Student: The target is the cytidine and deoxycytidylate deaminase zinc-binding region from Alphaproteobacteria bacterium ADurb.Bin438: MENKWHNRFFELAKLISTWSKDPSSKTAAIIVDDEHRIISTGYNGFSRGVNDDEARYENREVKYEIIVHAEVNAIMNALGKDLKGTSMYIYPYLPCTRCASQIIQAGIKKIYAPKADMPERWLKNLNLAKQILTEAGVEIEEIKI

The starting design is a 67-residue minibinder: GSEWEEEFIEGLAEFLEDFKEEGDEEEWKDMIQALIDEFEYEVENTDDPERIEELQEVIAMLREMLQ

Here is the predicted structure of the unmutated complex.
């Protein structure tokens, strides 16, 4: 039963991630309650109303400064909803440290991400993200999909 | 619609049909309604006319599945 829900939400997150206009990084997040209801979704992109022409996504310096990560968009799309004790599915990777902080502040209790081999250049940030999530009592489960 | 939009709609429909076949119609309907709500929220909060059109086509498909 639990594995079916993990597969369902990761398949949905993969589909949602294709909405991202970022040509090199397509990510998604889905926040769910303990009855498997979707509270909100998000994908990575520039903020609403901000110029999102393809050329801007190809300018790495600008993109990295203004991109909003899928996790943050999912949290912000849930404004006015109670996120305490909810779970977040994150695709295709674990959150970075900045998103981990936002997940903690939102009151999210669990995160799920696909089990993936990460490039060495990302490991320092990901290990720190795992560390602060664990310190705050957020459960982390990496799912083979 | 774009080629991406058609592939997204087909993939989403396939996902929802697999979900329905597992025998929990109420959860299936709740899932579809949640997706409608999320995409309607995005329609209200974006000013990109092509994205609005794409979202509205996805919403129409979802509403048709609920009948």
């Amino acid at each position: 039963m639990e594995n079916k829900w993990h597969n369902r939400f990761f398949e949905l997150a993969k589909l949602i991630s294709t909405w991202s206009k970022d040509p090199s990084s397509k990510t998604a997040a889905i926040i769910v309650d303990d009855e498997h209801r979707i509270i909100s979704t998000g994908y990575n992109g520039f903020s609403r109303g901000v110029n999102d022409d393809e050329a801007r996504y190809e300018n790495r310096e600008v993109k990295y400064e203004i991109i909003v990560h899928a996790e943050v968009n999912a949290i912000m799309n849930a404004l006015g909803k109670d996120l305490k004790g909810t779970s977040m599915y994150i695709y295709p990777y674990l959150p970075c440290t900045r998103c981990a902080s936002q997940i903690i502040q939102a009151g999210i209790k669990k995160i799920y991400a696909p089990k993936a081999d990460m490039p060495e250049r990302w490991l320092k940030n990901l290990n720190l993200a795992k560390q602060i999530l664990t310190e705050a009592g957020v459960e982390i489960e990496e799912i083979k999909i | 619609g774009s080629e991406w939009e058609e592939e997204f709609i087909e993939g989403l429909a396939e996902f929802l049909e697999d979900f329905k076949e597992e025998g929990d119609e109420e959860e299936w309907k709740d899932m579809i309604q949640a997706l409608i709500d999320e995409f309607e929220y995005e329609v209200e909060n974006t000013d990109d006319p092509e994205r609005i059109e794409e979202l509205q086509e996805v919403i129409a498909m979802l509403r048709e599945m609920l009948q």

How does it sit?

Tutor: Its first helix lies against the target's helical stretch from Lys4 to Trp19. The second runs past target Arg37, Ile38 and Thr41, and the third reaches target Trp19 and Tyr43. All structures and effects on binding here are computed, not measured. Each step mutates the running best and is compared with it.

Student: Binder Glu27 rests against target Trp5. Is E27D predicted to improve, impair or maintain binding?

Tutor: It likely impairs it. Asp27 still touches Trp5, so the contacts don't explain the drop.

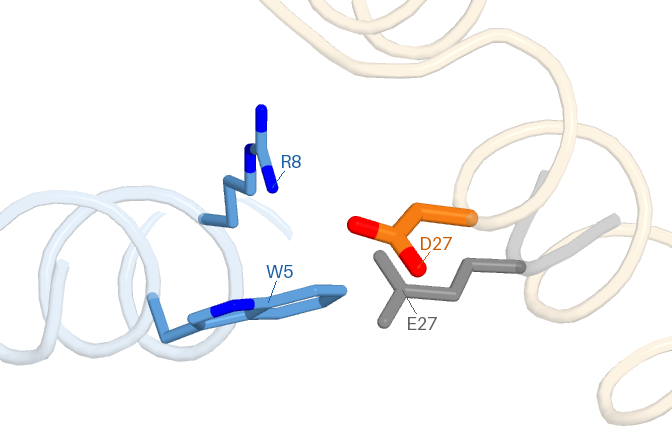
E27D near target Trp5 and Arg8, with the old side chain gray, the new one orange and target residues blue. Only one of the repeated predictions is pictured each time, with dashes for its possible hydrogen bonds; the text goes by what most predictions agree on, which may be fewer bonds.

Student: Binder Trp4 hydrogen-bonds to target Thr18 and packs against it and Trp19, while binder Phe15 touches target Arg8, Glu11, Leu12 and Leu15. Would the variant with W4F and F15Y be expected to bind less well?

Tutor: Yes, it is predicted to bind less well, and it can't be placed reliably. Phe4 cannot donate a hydrogen bond, and Tyr15 brings a hydroxyl near leucines, but this step can't separate the two.

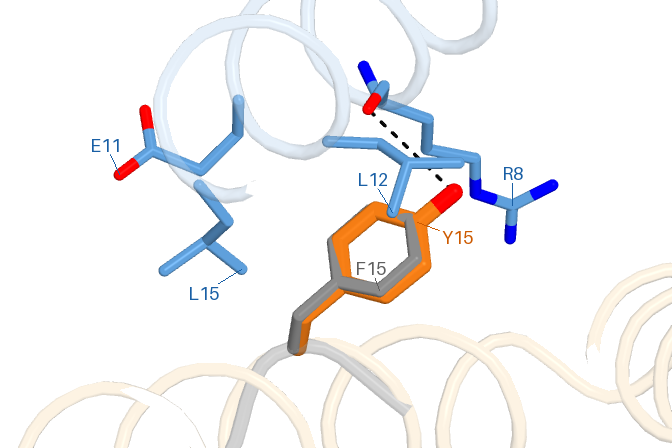
F15Y with target Arg8, Glu11, Leu12 and Leu15.

Student: Binder Glu22 touches target Lys4 and forms a salt bridge with Arg8; binder Leu55 leans on target Trp19. If I order E22L with L55R, should I expect better or worse?

Tutor: Much worse, by prediction, with no dependable binding position. Removing an acid beside positive residues could hurt, as could putting a charge in place of a hydrophobic contact.

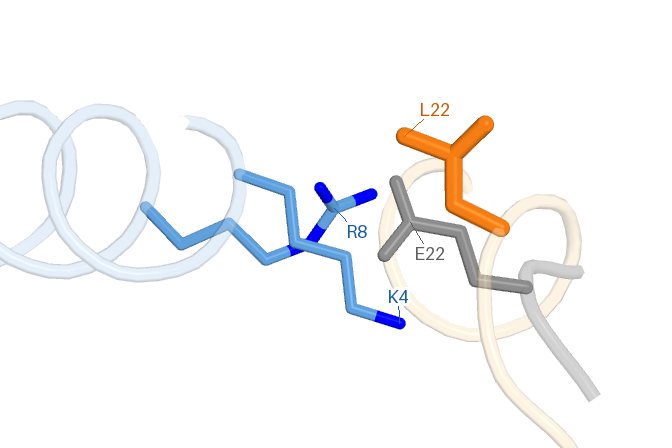
E22L with target Lys4 and Arg8.

Student: Binder Phe8 sits against target Leu15 and Trp19. Could F8M, together with E22K at that salt bridge, cost some grip?

Tutor: Yes, the predicted grip loosens sharply, and the placement becomes uncertain. Methionine lacks the flat ring, and lysine may repel target Lys4 and Arg8. Either could be responsible.

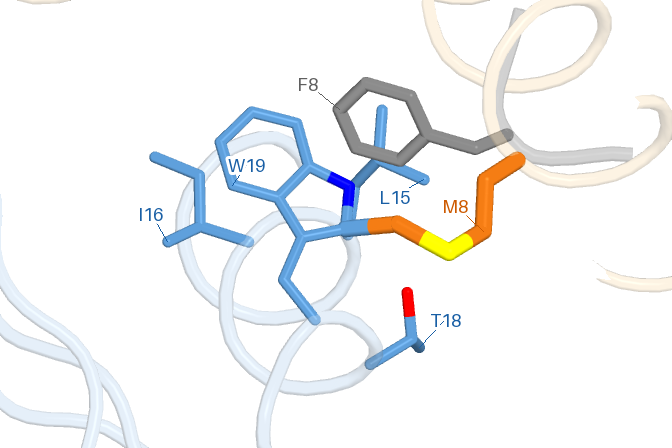
F8M with target Leu15, Ile16, Thr18 and Trp19.

Student: What is your estimate for F8Y alone, at that same contact with target Leu15 and Trp19?

Tutor: It likely impairs binding severely, and the prediction leaves no trustworthy pose. Only a hydroxyl is added, which suggests a snug, nonpolar spot with no room or partner for it.

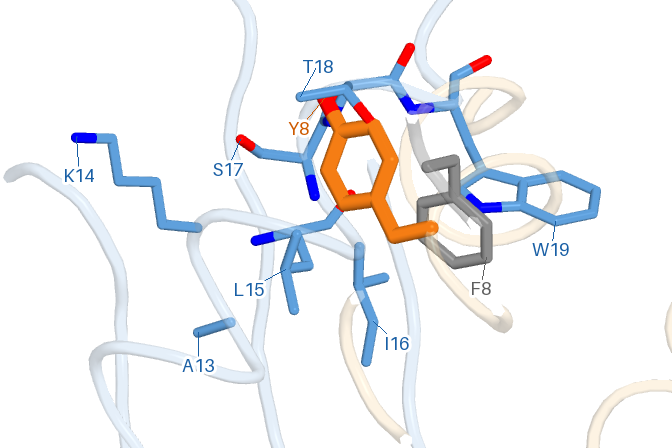
F8Y overlaid on the earlier pose, with target residues Ala13 through Trp19.

Student: Binder Phe19 lies on target Trp5 and Arg8, and binder Asp30 pairs with target Arg37. Would F19E with D30Y be expected to weaken binding?

Tutor: Yes, predicted binding is far weaker, and no convincing arrangement emerges. Giving up both aromatic packing and a salt bridge may be too much, though their shares are unknown.

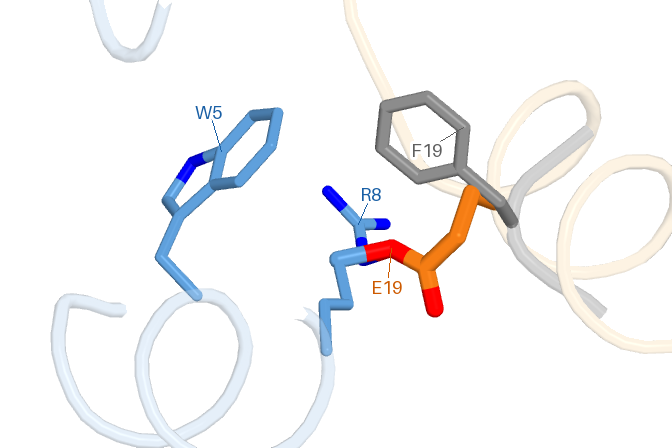
F19E with target Trp5 and Arg8.

Student: Binder Arg51 lies against target Trp19 and hydrogen-bonds to its backbone and to Tyr43. Binder Leu55 also touches that tryptophan. Is R51Y with L55V a better or worse one to order?

Tutor: Worse; predicted binding drops steeply, and the pose is unresolved. Tyrosine probably can't reproduce arginine's hydrogen bonds, and valine has less reach than leucine. Both may contribute.

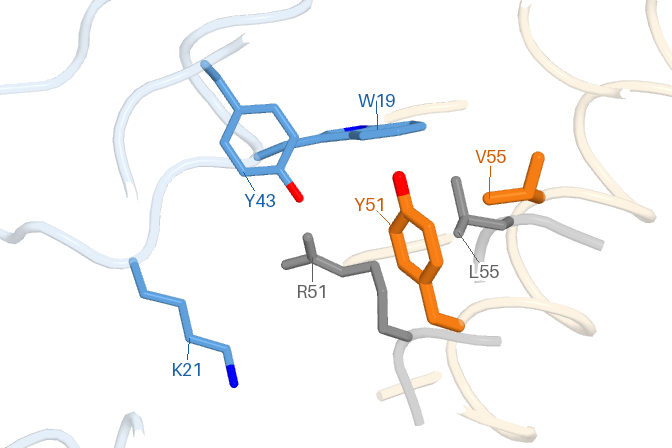
R51Y and L55V with target Trp19, Lys21 and Tyr43.

Student: Binder Asn45 makes a backbone hydrogen bond with target Arg48. Could N45E, paired with R51Y at the Trp19 and Tyr43 contact, loosen the grip?

Tutor: Yes, greatly, in the prediction, and again no pose is credible. R51Y is common to this step and the previous one, making it the suspect, although neither isolates it.

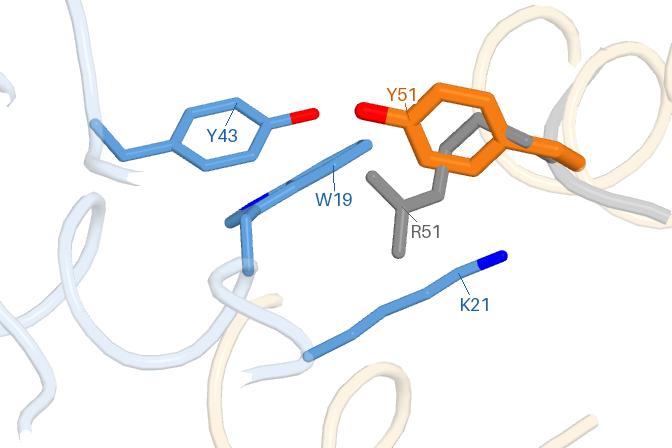
R51Y overlaid on the earlier pose, with target Trp19, Lys21 and Tyr43.

Student: Binder Asp30 bridges to target Arg37, and binder Leu35 touches target Leu12. How would you estimate D30E with L35K?

Tutor: They are predicted to impair binding badly, with no reliable docking. Glu30 keeps its charge, so I suspect the lysine, a charge facing hydrophobic surface, but the longer acid might also fit poorly.

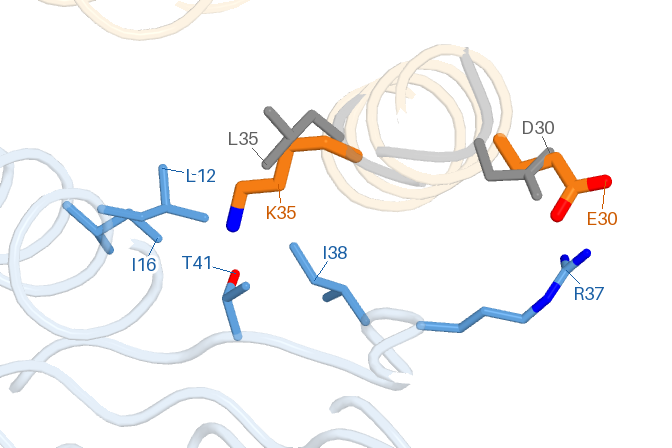
L35K and D30E overlaid on the earlier pose, with target Leu12, Ile16, Arg37, Ile38 and Thr41.

Student: Binder Glu26 has no lasting target contact, and binder Tyr41 rests on target Asn77. Would the variant with E26D and Y41F be expected to bind less well?

Tutor: No, it is predicted to bind better, and it becomes the running best. Phe41 stays on Asn77, Asp26 still has no steady partner, and binder Glu38 gains packing on target Ile38. The hydroxyl seems dispensable, though neither mutation can take sole credit.

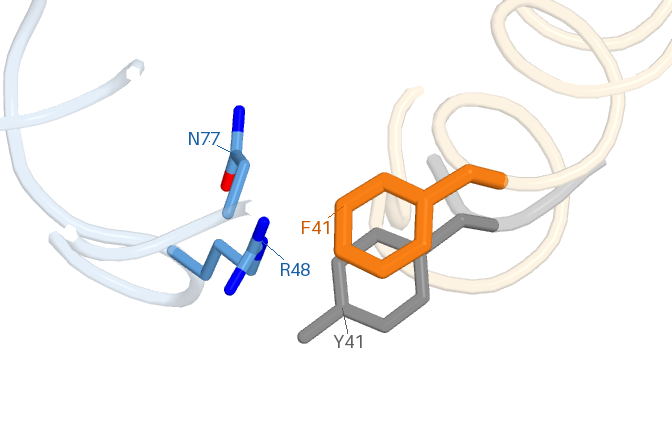
Y41F with target Arg48 and Asn77.

Student: Binder Phe15 touches target Arg8, Glu11, Leu12 and Leu15. Should I expect better or worse if I order F15I?

Tutor: Better; predicted binding improves, so it carries forward. Ile15 keeps those contacts except Arg8, which now forms a salt bridge and a backbone hydrogen bond with binder Asp18. Binder Leu12 also reaches target Leu15. Some contacts go: binder Trp4 with the target Thr18 backbone, binder Glu27 with target Arg8, and binder Leu35 with target Leu12. Perhaps the smaller hydrophobic side chain lets the helix settle more favorably.

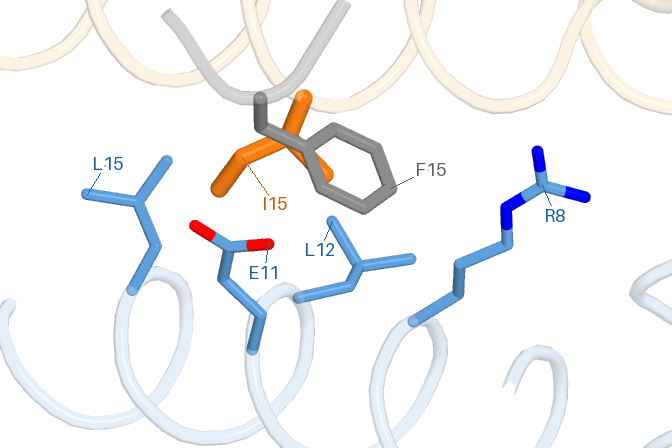
F15I with target Arg8, Glu11, Leu12 and Leu15.

Student: Binder Asn45 now only grazes target Arg48. Could N45Y cost some grip?

Tutor: Yes, the modelled grip loosens. Tyr45 packs against Arg48, but binder Asp30 loses its salt bridge to target Arg37, and binder Leu55 leaves target Trp19. The bulky ring may nudge the binder away from more useful contacts.

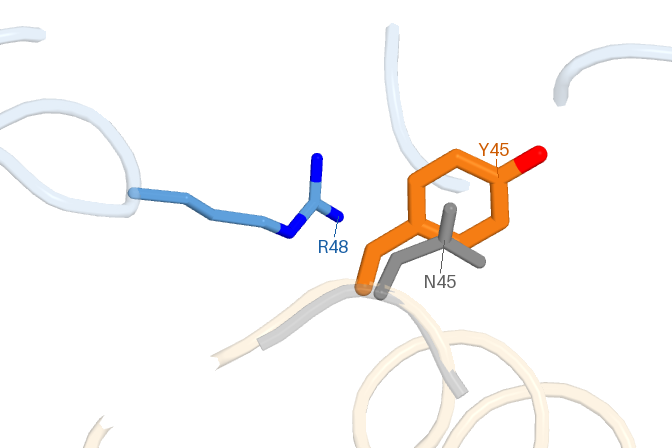
N45Y with target Arg48.

Student: Binder Phe41 now lies on target Leu79, and binder Glu54 just brushes target Trp19. What is your estimate for F41I with E54P?

Tutor: They are expected to impair binding greatly. Ile41 has no steady contact, while Pro54 still brushes Trp19. Salt bridges rearrange, with binder Asp18 losing target Arg8 and binder Glu22 gaining it, and binder Phe19 leaves target Leu12. Isoleucine may be too short, or proline may distort the third helix.

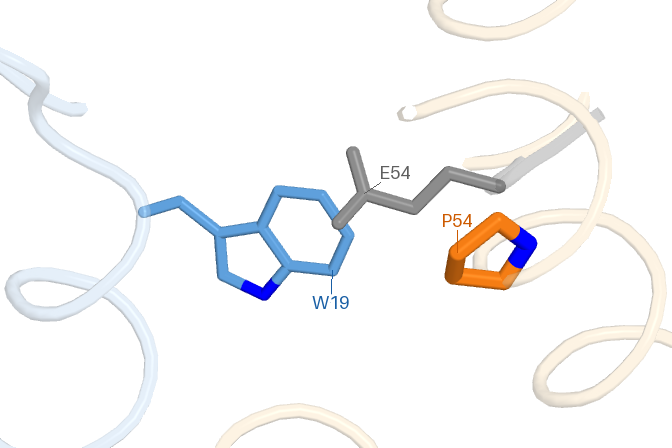
E54P with target Trp19.

Student: Back at binder Asn45 and its glancing contact with target Arg48, would N45A be expected to weaken binding?

Tutor: No, comparable binding is predicted, and the running best keeps Asn45. Alanine packs on Arg48, so the amide appears unnecessary, and a small replacement seems easier to accommodate than tyrosine.

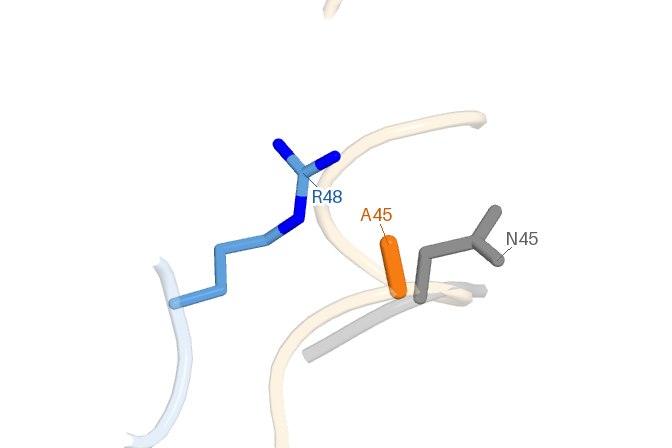
N45A with target Arg48.

Student: Binder Trp4 packs on target Thr18 and Trp19, and binder Glu27 now sits near the like charge of target Glu35. Would W4F with E27D be a better or worse order?

Tutor: Better; predicted binding improves, and both join the running best. Phe4 keeps the same packing. Asp27 remains near Glu35 but also packs and forms a salt bridge with target Arg37, which may explain the gain. Neither is isolated here. Both appeared in losing variants of the starting design, so their surroundings seem to matter.

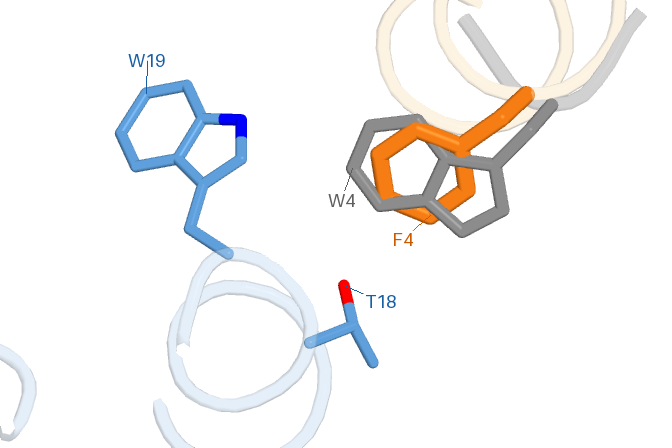
W4F with target Thr18 and Trp19.

Student: Binder Asp24 and Asp47 are in loops, with no lasting target contacts. Could D24Y with D47G cost any grip?

Tutor: Yes, the predicted grip loosens sharply. Tyr24 packs on target Trp5 and His36 and hydrogen-bonds to the Glu35 backbone, while Gly47 grazes target Asp52. But the binder shifts, and its Ile15, Asp18 and Phe19 lose target Leu15, Arg8 and Leu12, respectively. The new contacts apparently don't repay that loss, whichever mutation causes it.

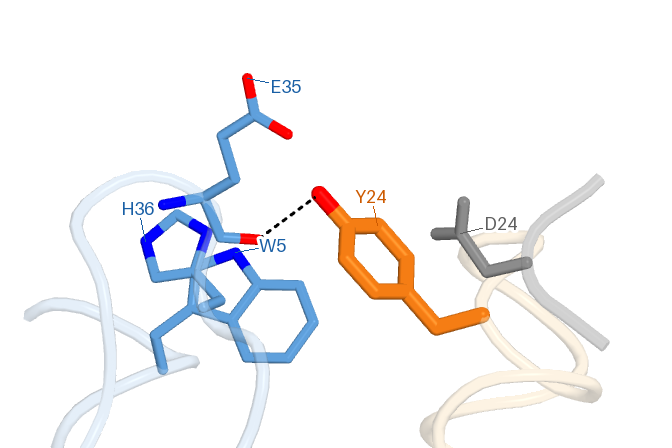
D24Y with target Trp5, Glu35 and His36, the old binder overlaid on the new pose.

Student: Binder Phe8 still sits against target Leu15 and Trp19. How do you estimate F8Y in the current running best?

Tutor: It is predicted to impair binding severely once more, without a believable pose. The same result in two backgrounds strengthens the inference that this spot rejects the hydroxyl.

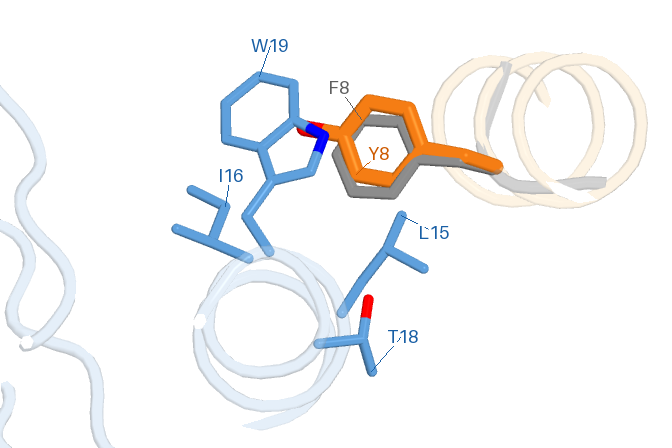
F8Y overlaid on the earlier pose, with target Leu15, Ile16, Thr18 and Trp19.

Student: Binder Arg51 packs on target Trp19 and Tyr43 and hydrogen-bonds to the tyrosine. Would the R51K variant be expected to bind less well?

Tutor: Yes, predicted binding is far weaker, and the placement is uncertain. Positive charge alone seems insufficient. Arginine's flat guanidinium group can lie against rings while donating hydrogen bonds, a combination that lysine, and perhaps tyrosine earlier, fails to match.

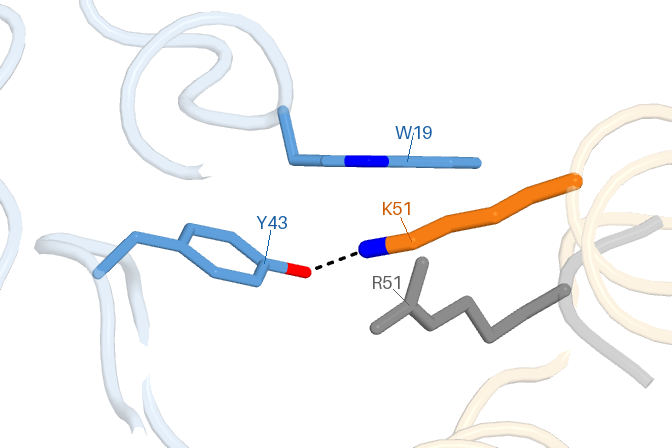
R51K with target Trp19 and Tyr43.

Student: Which design comes out best overall?

Tutor: The one carrying W4F, F15I, E26D, E27D and Y41F. It is predicted to bind far better than the start, with a confidently modelled interface.

Its sequence is: GSEFEEEFIEGLAEILEDFKEEGDEDDWKDMIQALIDEFEFEVENTDDPERIEELQEVIAMLREMLQ

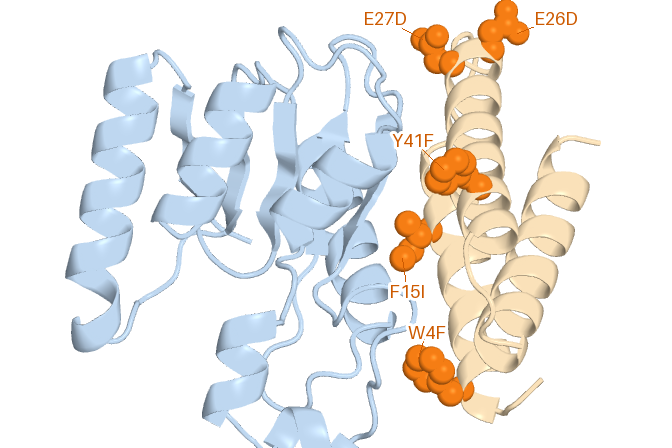
The final complex, with the target pale blue, the binder pale orange and side chains that differ from the start as orange spheres.

Student: So what does this target want from a binder?

Tutor: The predictions favor hydrophobic cover along its helix. Binder Phe4, Phe8, Phe39 and Leu55 surround target Trp19, binder Ile15 meets target Leu12 and Leu15, and binder Phe19 reaches target Trp5 and Phe9. Single mutations give the clearest preferences: phenylalanine over tyrosine at binder position 8, isoleucine over phenylalanine at 15, and arginine over lysine at 51.

Around that core, the best model places acids against positive residues: binder Asp18 and Glu21 at target Arg8, with Glu21 also reaching Lys4, and binder Asp27 and Asp30 at target Arg37. Binder Glu38 hydrogen-bonds to target Thr41, and binder Phe41 covers target Leu79, though these roles aren't tested in isolation.

The predictions argue against bulk at binder position 45. Less firmly, since the mutations come in pairs, they disfavor charges at hydrophobic positions 19, 35 and 55, losing the acid at 22, proline in the third helix, and loop changes that add contacts while displacing the core.